Scientist: Which surface does the binder cover on this target, a Micromonospora protein of peptidase inhibitor family I36?

Target sequence: MSLALAAPAAAAPVQPFTETTACDSGRVCMWEDPFKAGNRYVHSTQTTFEIPGWDGDNEISSVWNRTGQKLTIFDNDGYTGTRICLNAGEYVAELGPERAFDNEAESYKLANNCL

Starting binder: NYNRRMRPIIERFIRNAEADPDDGVLSKKDVEYLKEILKMLEKGESPDWKEVFKFLKKKDDKNPEKFQ

The predicted pose of the binder on its target:
Amino acid sequence: MSLALAAPAAAAPVQPFTETTACDSGRVCMWEDPFKAGNRYVHSTQTTFEIPGWDGDNEISSVWNRTGQKLTIFDNDGYTGTRICLNAGEYVAELGPERAFDNEAESYKLANNCL
Amino acid sequence: NYNRRMRPIIERFIRNAEADPDDGVLSKKDVEYLKEILKMLEKGESPDWKEVFKFLKKKDDKNPEKFQ
């Protein structure tokens, strides 16, 4: 005997990404809020990456480079513009106060040297 | 606004410290300090965020995996 119930009218908010502080070894991780908080927008092994501009409100405030390479982060898509560099293993808990780069990340590259 | 964004972060630091009080990263005084910050936020007040960030970063840098 199956009981057909109407879906709840008010579901929990839909999240486009995962809210997790986890960052696997060997990956570049970037989060919406400082200290690995909010949505984790990047969890990638890619050597180049253009961060999608989902709705203009999904912005990056913390970053952890758990790769063995240097991570150059650009404020424009297409790997151009103002940039910062994180060493292998480097974690930036708050891009604003630490690097003057809050809500700026638009693309990144991994390489042996800062670009 | 840092008041809204930092509340869940501070709560996470407290929660993790209370779950493993013997790890030595946050002292009892450190936890009390963070709880006072939460009380300020509940009243709509803003702490000196520069000092709060400096404190949290110092603790987080010593063991970034601890406060996941």

Colleague: Its first and third helices lie across a target loop running from Asp33 to Ala37. Nearby, the target offers the aromatic Trp64 and Tyr91 and the acidic Glu94 and Glu98. All structures and effects here are computed, from a model's assessment of the interface, rather than measured.

Scientist: Take Phe53Val with Asp60Ile. The binder's Phe53 rests against the target's Glu94 and Pro97. Asp60 touches target Phe35, forms a salt bridge with Lys36 and hydrogen-bonds to Tyr91.

Colleague: The design ranks worse, so the starting binder remains the parent. It has no reliable pose. Valine is smaller than phenylalanine and isoleucine cannot make aspartate's polar bonds, so either could be responsible.

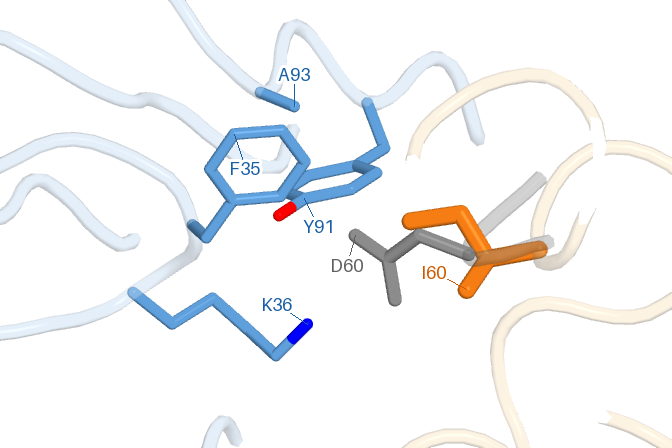
Asp60Ile on the parent's pose near Phe35, Lys36 and Tyr91, with the old side chain gray, the new one orange and target residues blue. Throughout, dashed lines are the polar contacts of just the one model drawn; only those that persist from model to model count as bonds in the text.

Scientist: What about Asn16Glu, at a first-helix position with no lasting target contact?

Colleague: That is expected to hurt. Glutamate finds no partner either, and although binder Lys57 now touches target Ala93, the contacts don't explain the result.

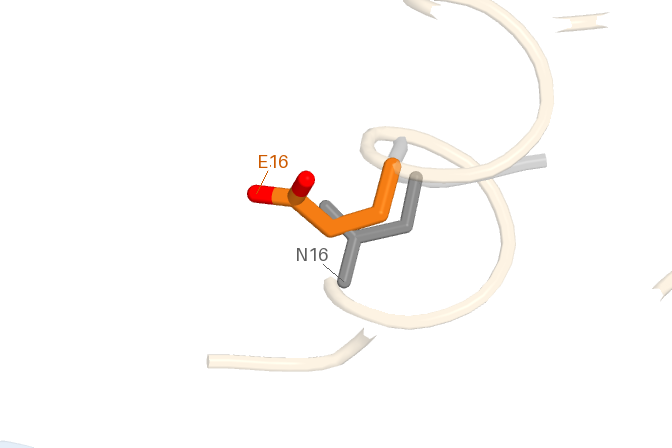
Asn16Glu, with no target residue near enough to draw.

Scientist: Suppose we combine Asp60Glu and Pro64Leu in the third helix. Asp60 bonds to the target's Lys36 and Tyr91, while Pro64 lies against the target's Trp64.

Colleague: This design is far more likely to bind, by the model, and becomes the parent. Glu60 keeps both bonds, Leu64 reaches Tyr91 as well as Trp64, and binder Phe67 joins in against Trp64, though binder Glu65 loses its salt bridge to target Arg66. Leucine may cover the aromatic patch better and steady the helix, but this pair cannot apportion the credit.

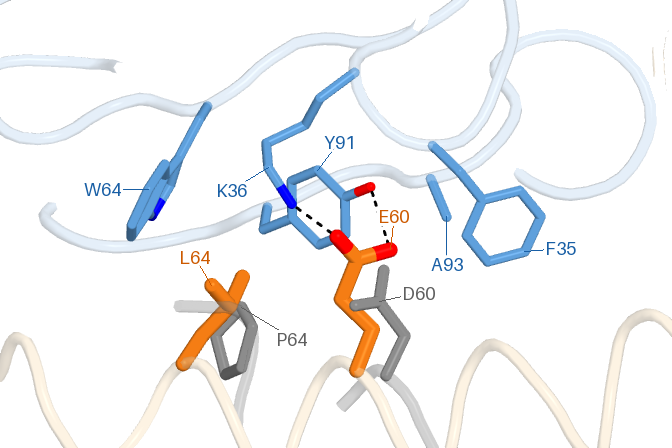
Asp60Glu and Pro64Leu beside the target's Lys36, Trp64 and Tyr91.

Scientist: And Arg5Lys? The arginine pairs with the target's Asp33, touches Pro34 and hydrogen-bonds to Ser61.

Colleague: It is predicted to weaken binding. Lysine keeps only the salt bridge. Arginine's broad guanidinium group can engage several partners at once, so charge alone is probably insufficient.

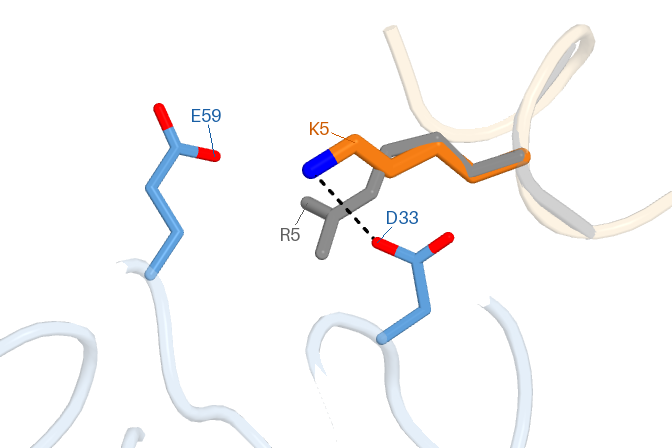
Arg5Lys near the target's Asp33 and Glu59, with the parent laid onto the new pose.

Scientist: How does Phe53Tyr fare? In this parent, the ring sits against the target's Phe35 and Glu94.

Colleague: It ranks better and is carried forward. Tyrosine retains those contacts, adds Pro97 and Glu98, and hydrogen-bonds to Glu98. A ring carrying a hydrogen-bond donor seems to suit a site that is both hydrophobic and acidic.

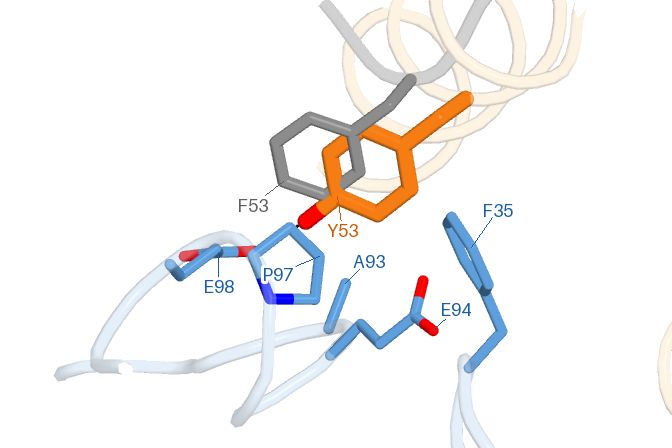
Phe53Tyr among the target's Phe35, Glu94, Pro97 and Glu98.

Scientist: Consider Arg12Tyr with Ala19Leu. Arg12 touches the target's Thr21 and hydrogen-bonds to the Phe35 backbone, close to the likewise positive Lys36. Ala19 makes no stable contact.

Colleague: The pair is predicted to be strongly deleterious. Tyr12 meets target Phe17 instead, and Leu19 gains no stable contact. Losing the backbone bond is a plausible cause, though leucine may contribute.

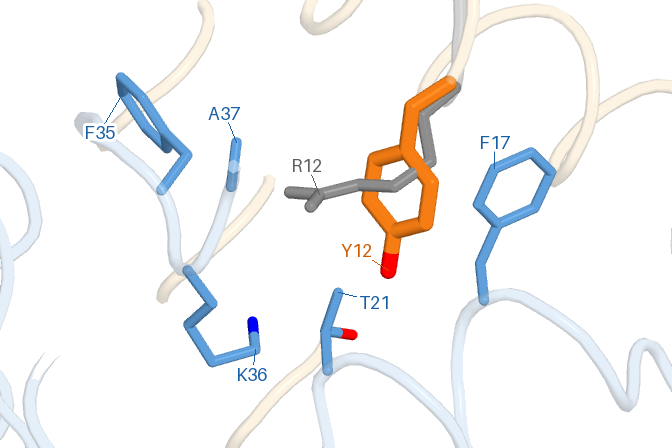
Arg12Tyr with the target's Phe17, Thr21, Phe35 and Lys36.

Scientist: What happens with Tyr2Trp? The tyrosine leans on the target's Glu94 and hydrogen-bonds to it.

Colleague: Binding is predicted to weaken. Tryptophan touches Glu94 and also Pro34, but the hydrogen bond disappears. The extra surface apparently fails to compensate for a well-placed hydroxyl.

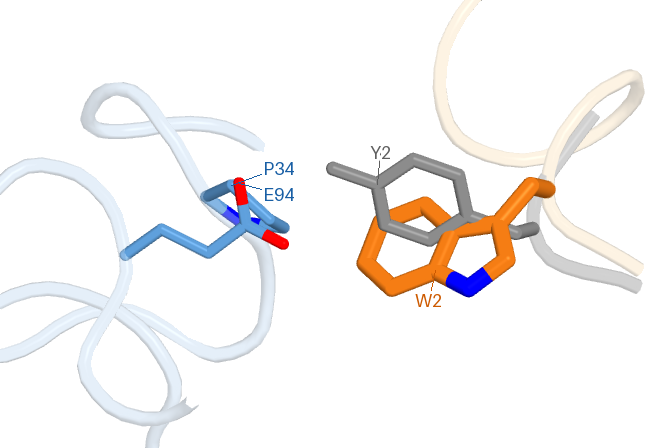
Tyr2Trp beside the target's Pro34 and Glu94.

Scientist: Take Pro8Ala with Tyr53Trp. Pro8 has no persistent target contact. Tyr53 touches the target's Phe35, Glu94, Pro97 and Glu98, bonding to the last.

Colleague: Together they are predicted to be beneficial, giving a new parent. Trp53 leaves Pro97, keeps the other three and moves its hydrogen bond to Glu94. Binder Arg5 loses its bond to target Ser61. Ala8 stays off the interface but may stabilize the first helix, so either replacement could supply the gain.

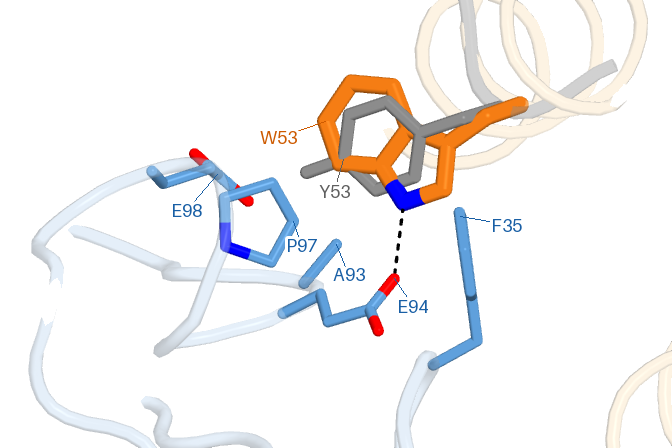
Tyr53Trp near the target's Phe35, Glu94, Pro97 and Glu98.

Scientist: What does Leu64Pro do alone? The leucine spans the target's Trp64 and Tyr91.

Colleague: It ranks far worse. Proline touches only Trp64. Binder Phe67 leaves that ring, and binder Phe13 and Glu60 come away from target Phe35, although the salt bridge from Glu65 to target Arg66 returns. Leucine therefore appears to support packing well beyond its own position.

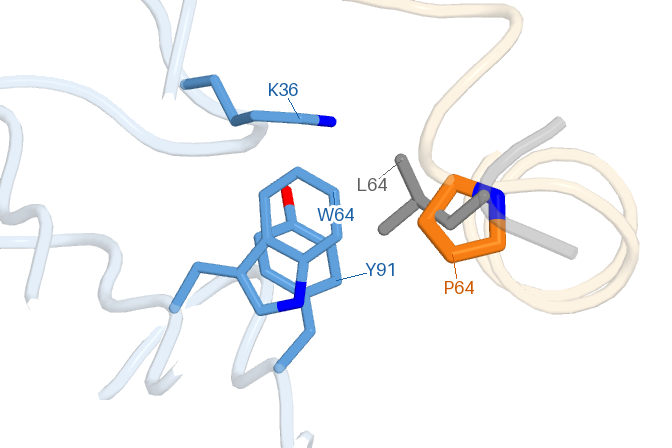
Leu64Pro next to the target's Trp64 and Tyr91.

Scientist: And Trp53Lys with Lys57Tyr? Both old residues touch the target's Phe35. Trp53 also bonds to Glu94, and Lys57 pairs with Glu98.

Colleague: By the model, this design is much less likely to bind. Lys53 makes only a salt bridge to Glu94. Tyr57 touches Phe35 and bonds to both glutamates, while binder Tyr2 loses its bond to Glu94. Despite the new contacts, the site may need the ring and the charge in their previous places.

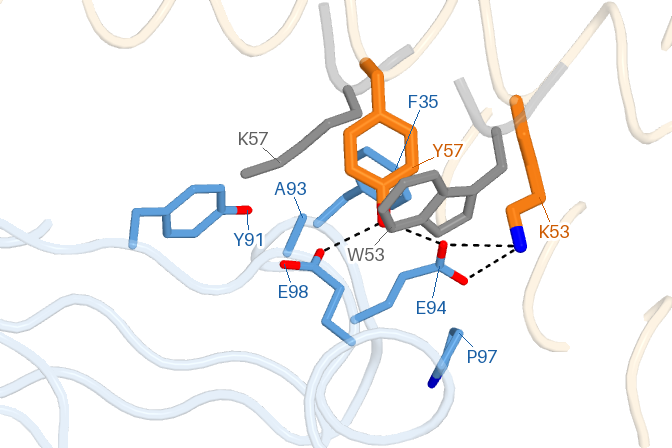
Trp53Lys and Lys57Tyr facing the target's Phe35, Glu94 and Glu98.

Scientist: How about Arg12Leu with Leu64Phe? Arg12 holds the backbone of target Phe35, and Leu64 covers the target's Trp64 and Tyr91.

Colleague: They are expected to hurt badly, and the model cannot place the binder with confidence. A leucine side chain cannot make the backbone bond, and phenylalanine might crowd the aromatic patch, but their effects are inseparable here.

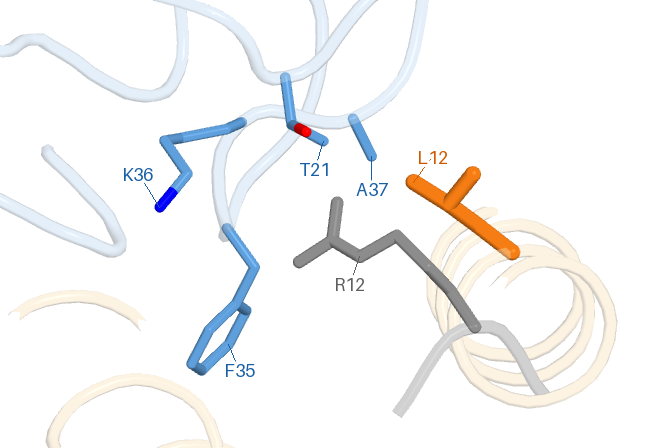
Arg12Leu near the target's Thr21, Phe35 and Lys36.

Scientist: Consider Glu60Lys with Leu64Gly. Glu60 bonds to the target's Lys36 and Tyr91, and Leu64 packs against Tyr91 and Trp64.

Colleague: The combination is predicted to weaken binding greatly. No dependable pose emerges. Charge reversal could repel Lys36, while glycine removes the packing side chain and may loosen the helix.

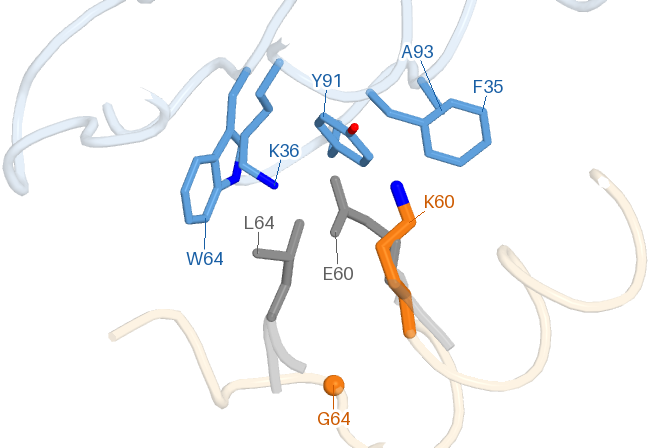
Glu60Lys and Leu64Gly on the parent's pose, near the target's Lys36, Trp64 and Tyr91.

Scientist: And Glu60Lys alone, at that same contact with the target's Phe35, Lys36 and Tyr91?

Colleague: It too ranks far worse, again without a trustworthy pose. This replacement suffices for a large loss, probably because it puts a positive charge where Lys36 had an acidic partner.

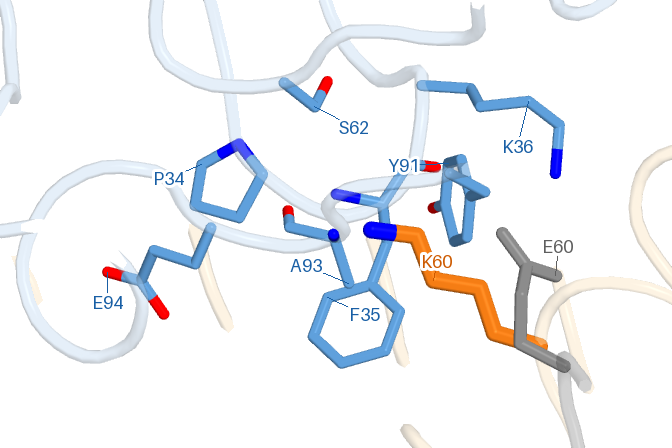
Glu60Lys on the parent's pose beside the target's Phe35, Lys36 and Tyr91.

Scientist: What of Leu64Pro with Phe67Tyr? Leu64 touches the target's Trp64 and Tyr91, and Phe67 its Trp64 and Arg66.

Colleague: That design is much less likely to bind, by the model. Pro64 keeps only Trp64, and Tyr67 merely grazes target Thr21 and Lys36. Proline alone already brings a large loss, so this says little about tyrosine.

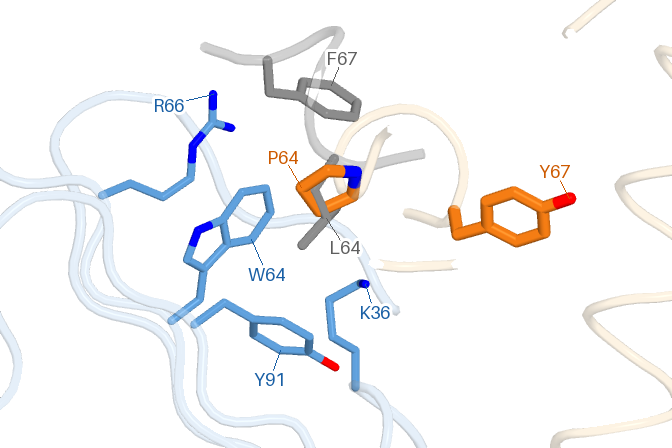
Leu64Pro and Phe67Tyr with the target's Trp64, Arg66 and Tyr91.

Scientist: Take Arg12Tyr with Phe13Trp. Arg12 bonds to the backbone of target Phe35, and Phe13 packs against that residue.

Colleague: A strongly deleterious effect is predicted. Both positions leave Phe35 for target Phe17, which Tyr12 only brushes. Binder Asn16 and Val25 also meet Phe17, suggesting a shifted pose. Each design lacking Arg12 ranks far worse, which implicates it, although each carries a second replacement.

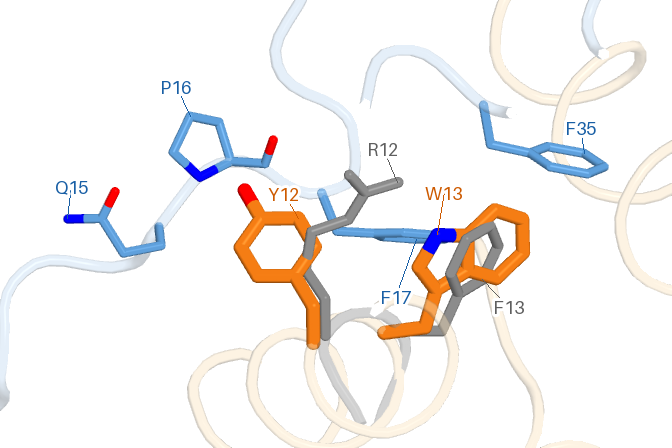
Arg12Tyr and Phe13Trp near the target's Phe17 and Phe35, with the parent laid onto the new pose.

Scientist: How does Glu60Asp compare? The glutamate touches the target's Phe35 and bonds to Lys36 and Tyr91.

Colleague: It is expected to hurt. Aspartate keeps all those contacts, but binder Phe13 leaves Phe35 and Lys57 loses its salt bridge to target Glu98. The shorter side chain may force a less favorable seating of the binder.

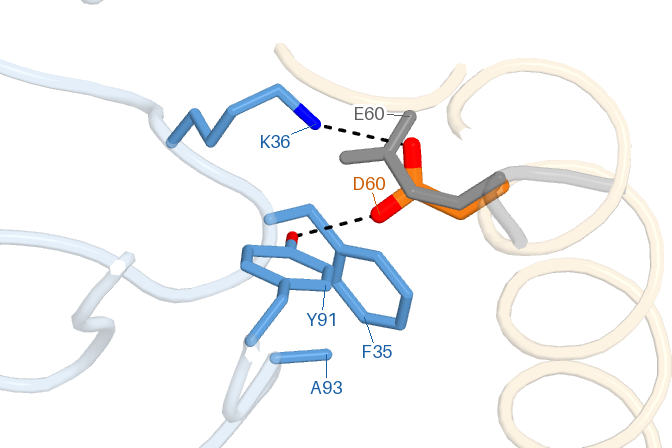
Glu60Asp beside the target's Phe35, Lys36 and Tyr91.

Scientist: And Trp53Phe with Glu60Asp? Trp53 lies against the target's Phe35, Glu94 and Glu98, bonding to Glu94, while Glu60 holds Lys36 and Tyr91.

Colleague: The pair ranks far worse. Asp60 keeps its partners, and Phe53 adds Pro97 but cannot make the hydrogen bond. The drop exceeds that from Glu60Asp alone, suggesting that tryptophan's donor or larger ring matters.

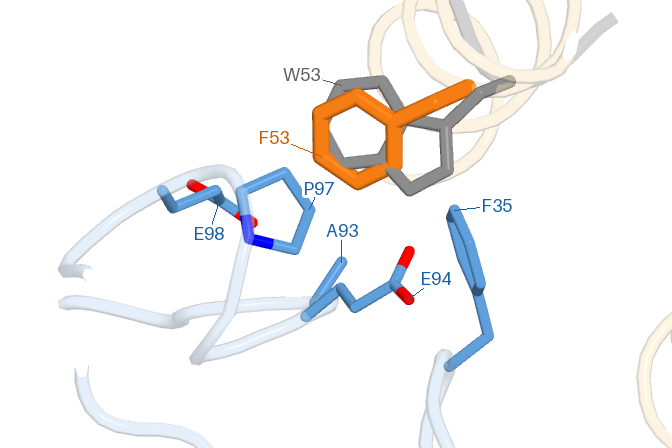
Trp53Phe among the target's Phe35, Glu94, Pro97 and Glu98.

Scientist: Which design is best overall?

Colleague: The one carrying Pro8Ala, Phe53Trp, Asp60Glu and Pro64Leu. It ranks far better than the start, with a confidently predicted interface.

Final binder: NYNRRMRAIIERFIRNAEADPDDGVLSKKDVEYLKEILKMLEKGESPDWKEVWKFLKKKEDKNLEKFQ

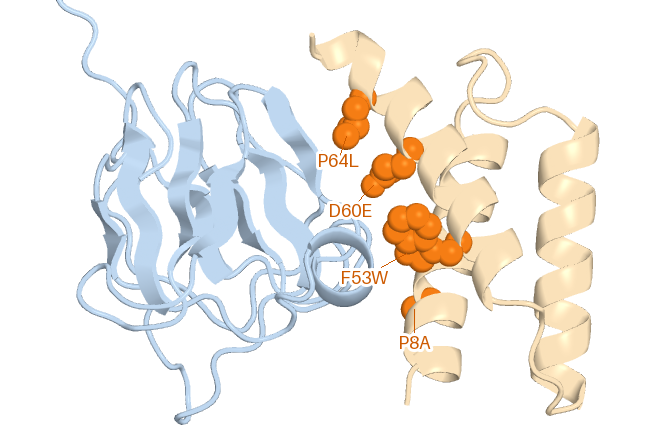
The final complex, with the target pale blue, the binder pale orange and the changed side chains as orange spheres.

Scientist: So what does this target want from a binder?

Colleague: The predictions favor surrounding the target's Phe35 with nonpolar surface, supplied by the binder's Ile9, Phe13, Trp53 and Leu56. Binder position 53 prefers a ring that can donate a hydrogen bond to target Glu94 or Glu98, with Lys57 alongside to pair with Glu98. Position 60 prefers glutamate, facing target Lys36 and Tyr91. Leucine at 64 covers the target's Trp64 and Tyr91, with binder Phe67 beside it.

On the first helix, they favor Tyr2 for target Glu94, Arg5 for Asp33 and, less certainly, Arg12 for the Phe35 backbone. Avoid proline at binder position 64, lysine or the shorter aspartate at 60, glutamate at 16, and replacements that keep a charge or add bulk while giving up a hydrogen bond.